Client: My target is a nickel-type superoxide dismutase maturation protease from Blastocatellia, or possibly one domain of it: MNGTLRKSTWQERLRFYSGFYFGFPRLRQLKIQGNSMSPTIEDGEIVLYVPRVEVKVGDIVLMPHPFKKSVKIVKRLSEIHPGGRLTLVGDNPAESTDSRTFGTISINSVQGRIECKW

The starting nanobody is: EVQLVESGGGLVQTGDSLRLSCAASGSISDFYILAWFRQAPGKQRELVARVAVDDSLLYADFAKVRFTISRDTAKQTVYLQMSSLRPEDTAVYYCAVEKDDRLYWGQGTQVTVSS

The two are predicted to dock like this:
Amino acid sequence: MNGTLRKSTWQERLRFYSGFYFGFPRLRQLKIQGNSMSPTIEDGEIVLYVPRVEVKVGDIVLMPHPFKKSVKIVKRLSEIHPGGRLTLVGDNPAESTDSRTFGTISINSVQGRIECKW
Amino acid sequence: EVQLVESGGGLVQTGDSLRLSCAASGSISDFYILAWFRQAPGKQRELVARVAVDDSLLYADFAKVRFTISRDTAKQTVYLQMSSLRPEDTAVYYCAVEKDDRLYWGQGTQVTVSS
């Protein structure tokens, strides 16, 4: 589960380009900076994410940094608490700033779910 | 590069107080999170306390009553005031700061509390 993020399929790459297929949900591209999700996602890797989706424990999620909204972070959803509070952790604890440091985050801050590597 | 230097650790008795200091290179106003962690022998590193750029605070349960995190922007320093120390507080205490979505660590300072 942890430590591996699958490669995109051809269908997912088409969803990234969404203009080829009306009605399909668009995938978005993101270049990962930092080592907080290593080895699952390494620094410099490109991933595809689905914006505005429901998330579950185990998903890798995209959201703004809790204390600087212009900065986006990518972490694994470890636990969902009452009231929609999330515990987020990086897959590389030694280099991750996450809920072990900043506490829980509102589910309403989630901007997307990482699906795969490009 | 961010450099952090902890000081103030040492050997103390149960019930004593200590103040740990962490001097940062550059302005601590540039960091979104300033934190203290600790690691006891055979245990994983755990949060003690953090202060965010918006002054919000988070304390571990063991620290809520006995420890206080603070900062002094004029001195570019983060403090951890520890009171009513117990043998189970024995650990290496690390200062940590977040800049550019990276967590930077000091070298740590040993706190040993004898019974």

Where do they meet?

Consultant: Numbering each chain sequentially, not by an antibody scheme, the nanobody covers target loop residues H65, F67, K68 and T97, plus helical T101 and F102. Binder I33, R50, A52 and D54 gather around target F67. All structures and outcomes here are computed rather than measured, so real binding may differ.

Client: The first round is E98D, in the binder's CDR3. E98 hydrogen-bonds to target H65 and rests against H65 and T97. Does the mutation make association less stable?

Consultant: No, predicted association becomes more stable, and this becomes the template, the design that further mutations build on. D98 hydrogen-bonds to both target residues, and binder W105 gains a bond to the target's A94 backbone. The shorter acid probably allows a closer fit.

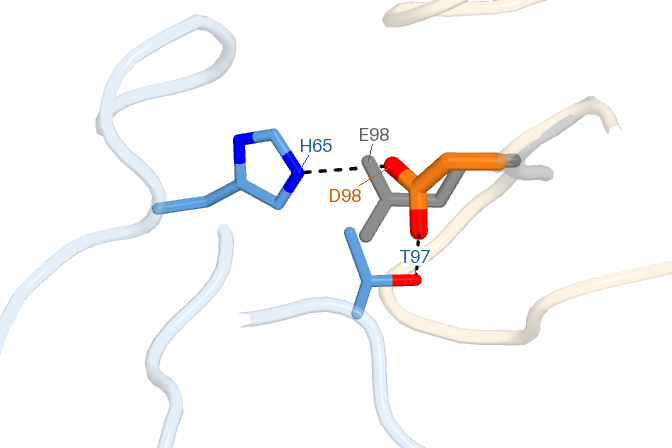
E98D beside target H65 and T97, with the old side chain gray, the new one orange and target residues blue. The close-ups each come from a single predicted structure, whose polar contacts are dashed; the description keeps to bonds found in a majority of the models.

Client: Next come R50K and V53S in CDR2. R50 lies against target F67 and hydrogen-bonds to the T101 and F102 backbone, while V53 grazes F67. How is the favourability of binding affected?

Consultant: It drops sharply in the prediction, leaving no reliable pose. Lysine may fail to reproduce arginine's spread of hydrogen bonds, though V53S could also contribute.

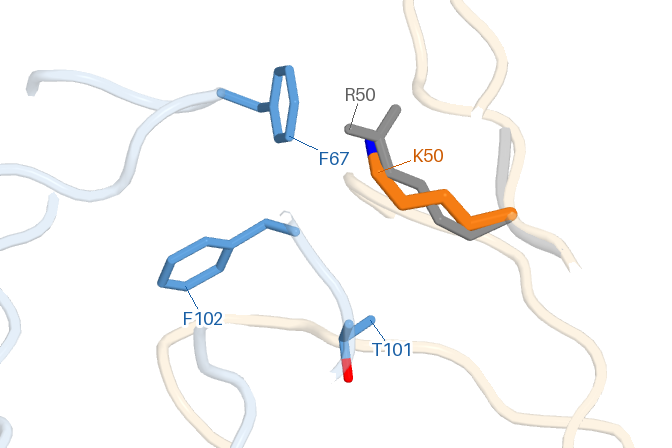
R50K laid onto the template's pose, near target F67, T101 and F102.

Client: CDR3's D101 touches target I73 and forms a salt bridge with K75. Is the effect of D101M on affinity positive, negative or null?

Consultant: Strongly negative, as modelled, and the nanobody's placement becomes uncertain. Methionine has no charge to pair with target K75, which is the likely cost.

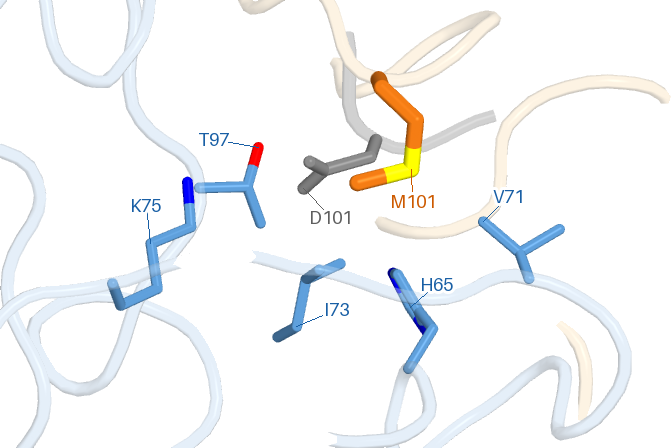
D101M among target H65, V71, I73, K75 and T97.

Client: How would you describe the impact of D98L, replacing the CDR3 aspartate bonded to target H65 and T97?

Consultant: Very negative, most likely, with no dependable arrangement predicted. Leucine's side chain can make neither hydrogen bond and probably suits this polar spot poorly.

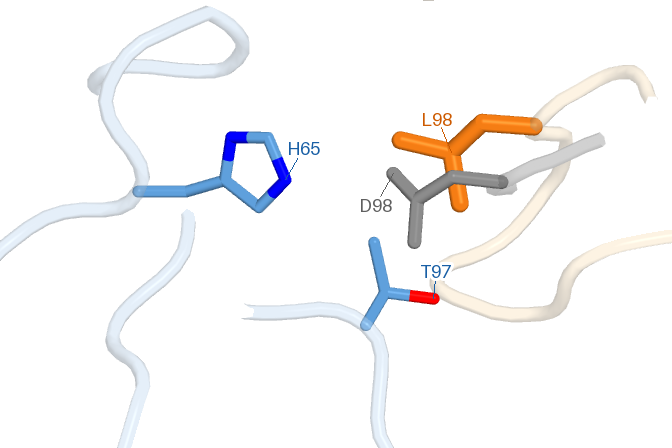
D98L beside target H65 and T97.

Client: Does D101I, at the CDR3 contact with target I73 and K75, make association less stable?

Consultant: Yes, far less stable by prediction, with no clear docking position. A hydrophobic neighbour for target I73 apparently cannot make up for the salt bridge.

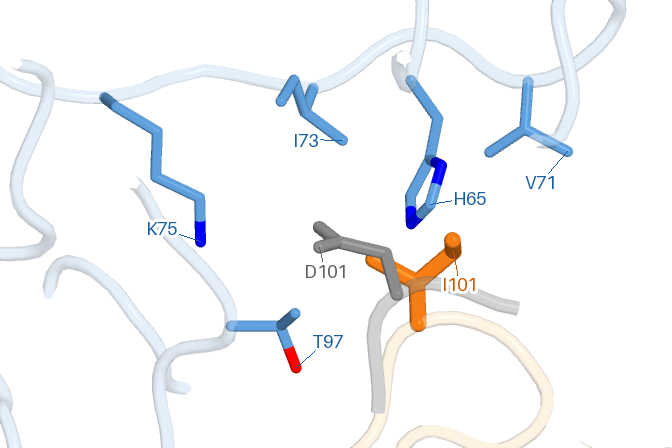
D101I among target H65, V71, I73, K75 and T97.

Client: D101Q puts an amide in place of that same acid facing target I73 and K75. What happens to the favourability of binding?

Consultant: It is expected to fall steeply, and the pose is again unresolved. Glutamine is polar but neutral and longer, suggesting that aspartate's charge, and perhaps its size, matters.

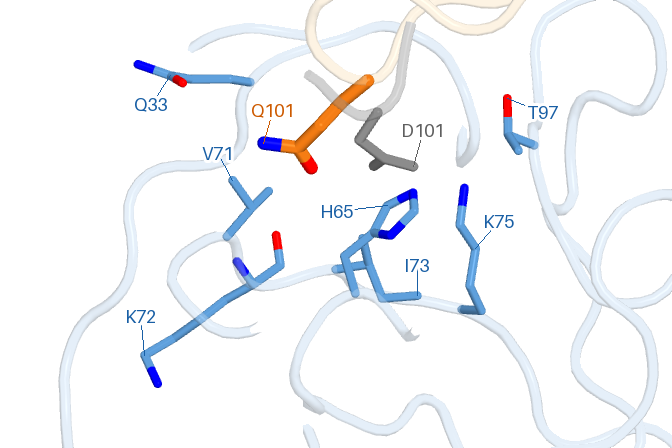
D101Q with target residues including V71, I73 and K75.

Client: R50Y replaces the CDR2 arginine that meets target F67 and the T101 and F102 backbone. Which way does affinity move?

Consultant: Predicted affinity falls a long way, and no convincing complex emerges. Tyrosine could in principle stack on target F67, but probably cannot bridge both backbone groups.

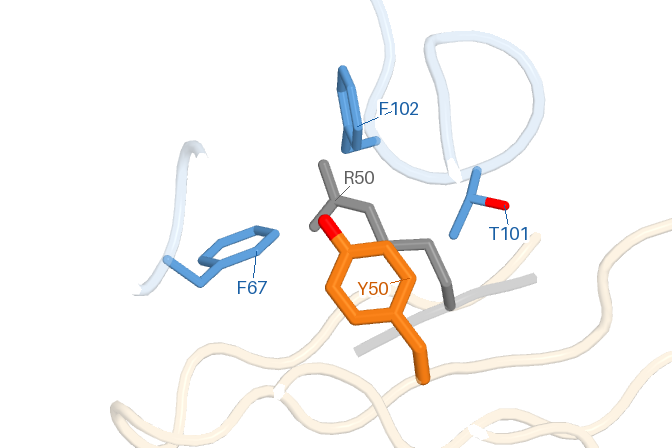
R50Y near target F67, T101 and F102.

Client: This round pairs V53I with L58K in CDR2. V53 only brushes target F67, as L58 does T101, F102 and G103. What is the impact on binding?

Consultant: Positive, the prediction suggests, and both join the template. I53 now rests on target F67, plausibly through its extra carbon, while K58 stays peripheral. Binder Y32 picks up target V71, and binder L103 picks up E95. Binder F37 loses target T101, and D98 loses its bond to T97. This round alone cannot credit either mutation.

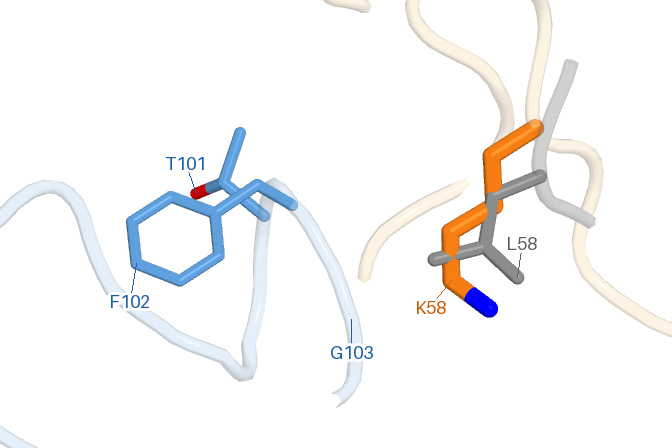
L58K near target T101, F102 and G103.

Client: CDR1's I33 nestles against target F67, T101 and F102, and CDR3's L103 against E95 and S96. Do I33F and L103F together destabilize association?

Consultant: Yes, severely in the model, which offers no trustworthy pose. A ring at binder position 33 may crowd the target's phenylalanines, but either mutation could be responsible.

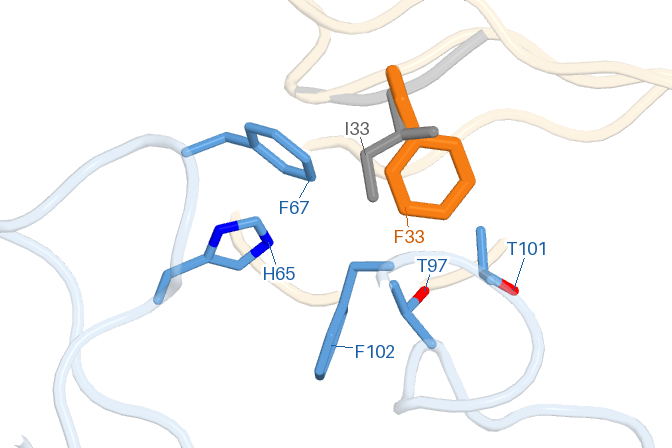
I33F among target H65, F67, T97, T101 and F102.

Client: CDR2's D54 sits against target F67. How does D54Y affect the favourability of binding?

Consultant: Computed favourability goes down greatly. Y54 finds no consistent target contact, although binder D98 regains its bond to target T97. The larger ring may not fit where aspartate does.

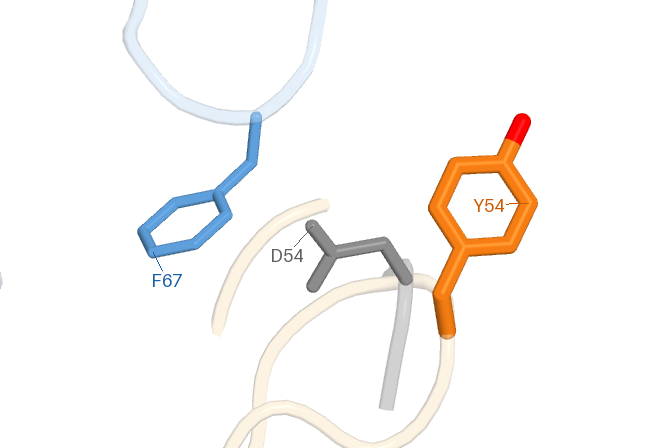
D54Y beside target F67.

Client: D54W and D101Y change that CDR2 contact with target F67 and the CDR3 contact with I73 and K75. Is the effect positive, negative or null?

Consultant: Heavily negative for predicted affinity, with no settled placement. Losing the salt bridge and adding bulk beside target F67 could both hurt.

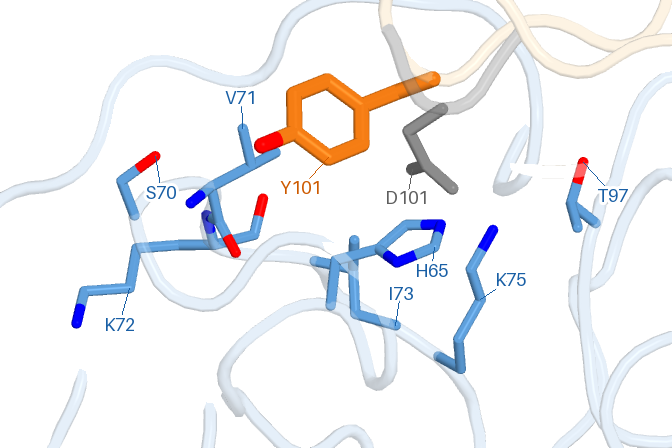
D101Y laid onto the template's pose, with target residues including V71, I73 and K75.

Client: CDR1's Y32 now touches target H65, K68 and V71. How would you describe the impact of Y32L?

Consultant: Positive for modelled binding, so it enters the template. L32 keeps target H65 and K68, while binder D100 takes over V71 and forms a salt bridge with K68. Binder I53 slips away from target F67. The smaller leucine plausibly makes room for D100.

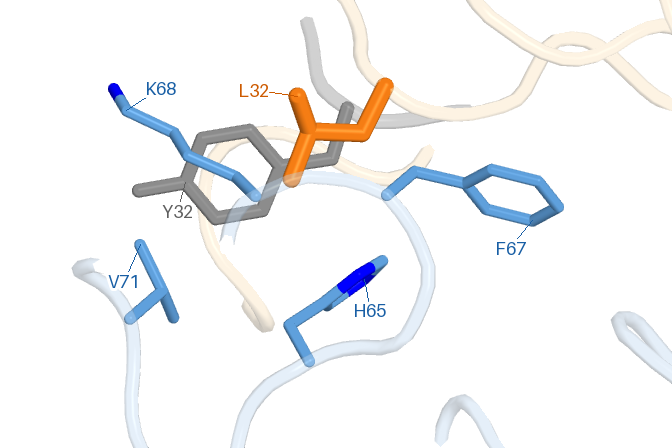
Y32L among target H65, F67, K68 and V71.

Client: In this template, D98 hydrogen-bonds to target H65 and leans on T97. Does D98S make association less stable?

Consultant: Yes, much less stable in the prediction. S98 touches and bonds to target T97 but loses H65. Hydrogen bonds also appear from binder D100 to target H65, and from binder D101 to target S36 and T97. These apparently cannot replace an acid engaging H65, which both glutamate and aspartate provide at position 98.

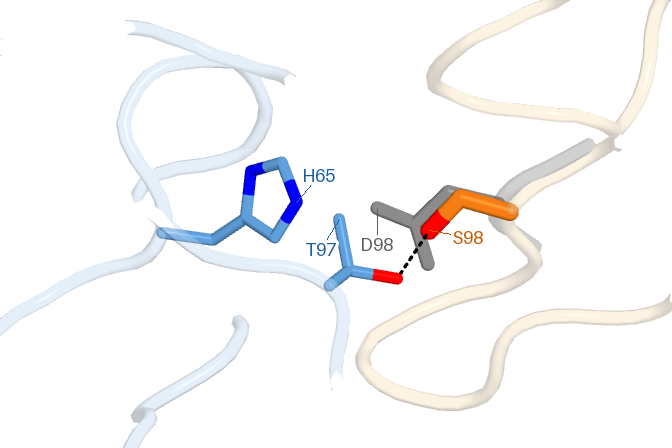
D98S beside target H65 and T97.

Client: CDR3's L103 lies along target E95 and S96. How does L103K affect the favourability of binding?

Consultant: It is essentially unaffected, as computed, so the template stays. K103 keeps both contacts and adds a hydrogen bond to the target's S96 backbone, with no salt bridge to E95. The cost of drawing lysine out of water may offset that bond.

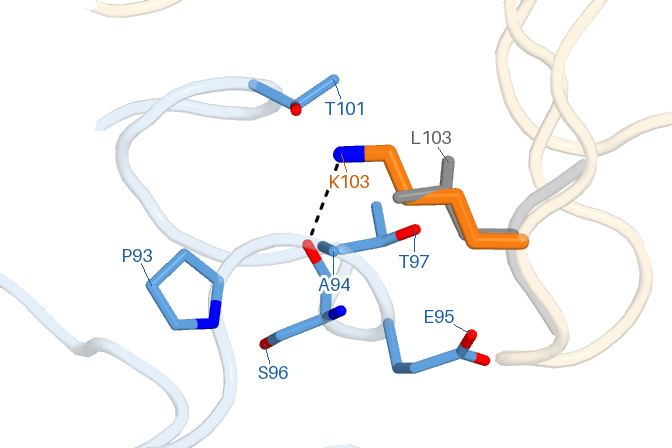
L103K with target residues including A94, E95, S96 and T97.

Client: L32 contacts target H65 and K68, while R50 holds target F67, T101 and F102. What do L32W and R50Q, in CDR1 and CDR2, do to affinity?

Consultant: The expected effect is strongly negative, with no credible pose. Tryptophan may crowd binder D100, and glutamine lacks arginine's reach and charge, but their effects cannot be separated.

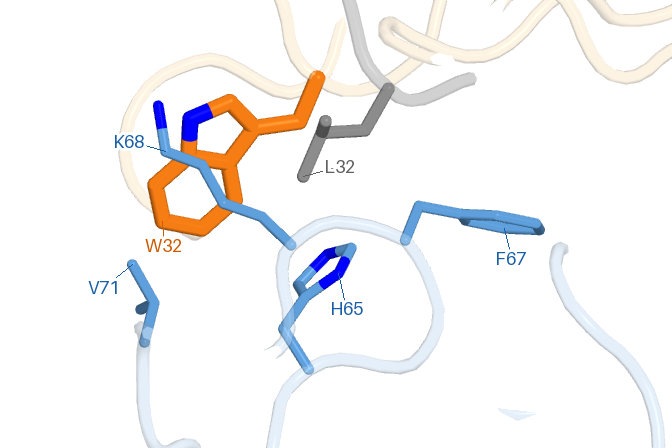
L32W among target H65, F67, K68 and V71.

Client: What is the impact of L103V, shortening the CDR3 leucine beside target E95 and S96?

Consultant: Most likely negligible for predicted binding, and the template keeps leucine. Valine preserves both contacts, suggesting a tolerant position.

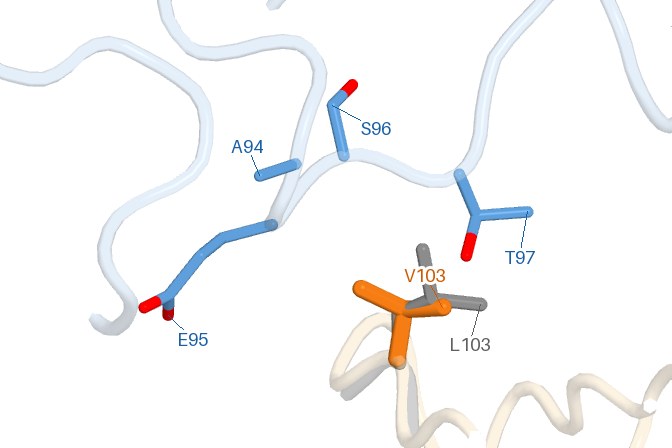
L103V beside target A94, E95, S96 and T97.

Client: CDR2's K58 now rests on target G103. Does restoring leucine with K58L make association less stable?

Consultant: No, modelled stability is about the same, and K58 stays. L58 merely skims target T101, F102 and G103. This hints that V53I drives the earlier paired gain, though the template has since changed.

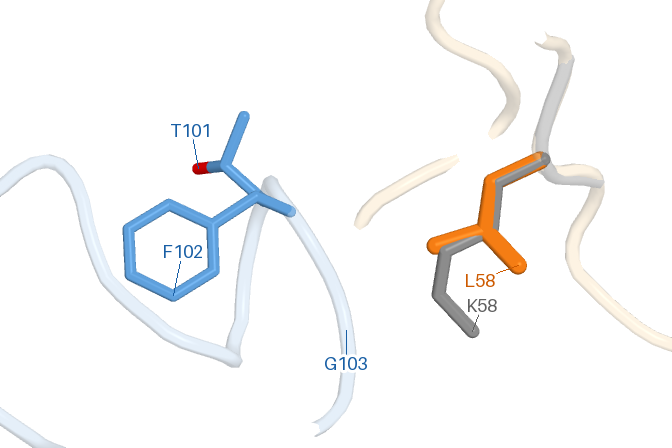
K58L near target T101, F102 and G103.

Client: Which design is best overall?

Consultant: The template carrying Y32L, V53I, L58K and E98D. It is predicted to bind far better than the start, with a confidently modelled interface: EVQLVESGGGLVQTGDSLRLSCAASGSISDFLILAWFRQAPGKQRELVARVAIDDSLKYADFAKVRFTISRDTAKQTVYLQMSSLRPEDTAVYYCAVDKDDRLYWGQGTQVTVSS

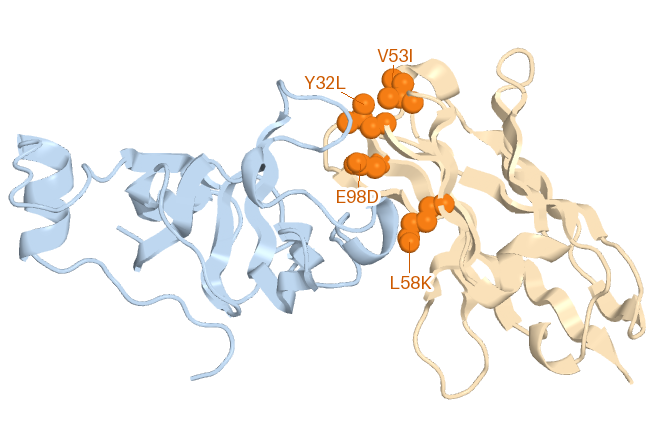
The final complex, with the target pale blue, the binder pale orange and side chains that differ from the start as orange spheres.

Client: So what does this target want from a binder?

Consultant: The predictions favor acids in CDR3: D98 hydrogen-bonded to target H65, D101 paired with target K75, and D100 paired with target K68, though D100 is never itself varied. They also favor binder R50, which spans the target's T101 and F102 backbone.

Around those anchors, they prefer modest side chains: binder L32 against target H65 and K68, and binder I33, A52 and D54 around target F67, perhaps helped by isoleucine at 53. Binder position 58 accepts leucine or lysine, and 103 accepts leucine, valine or lysine.

They argue against neutralizing binder D98 or D101, replacing R50, or putting a large ring at 54. Aromatics at 32 and 33 also deserve caution, although part of that evidence comes from paired mutations.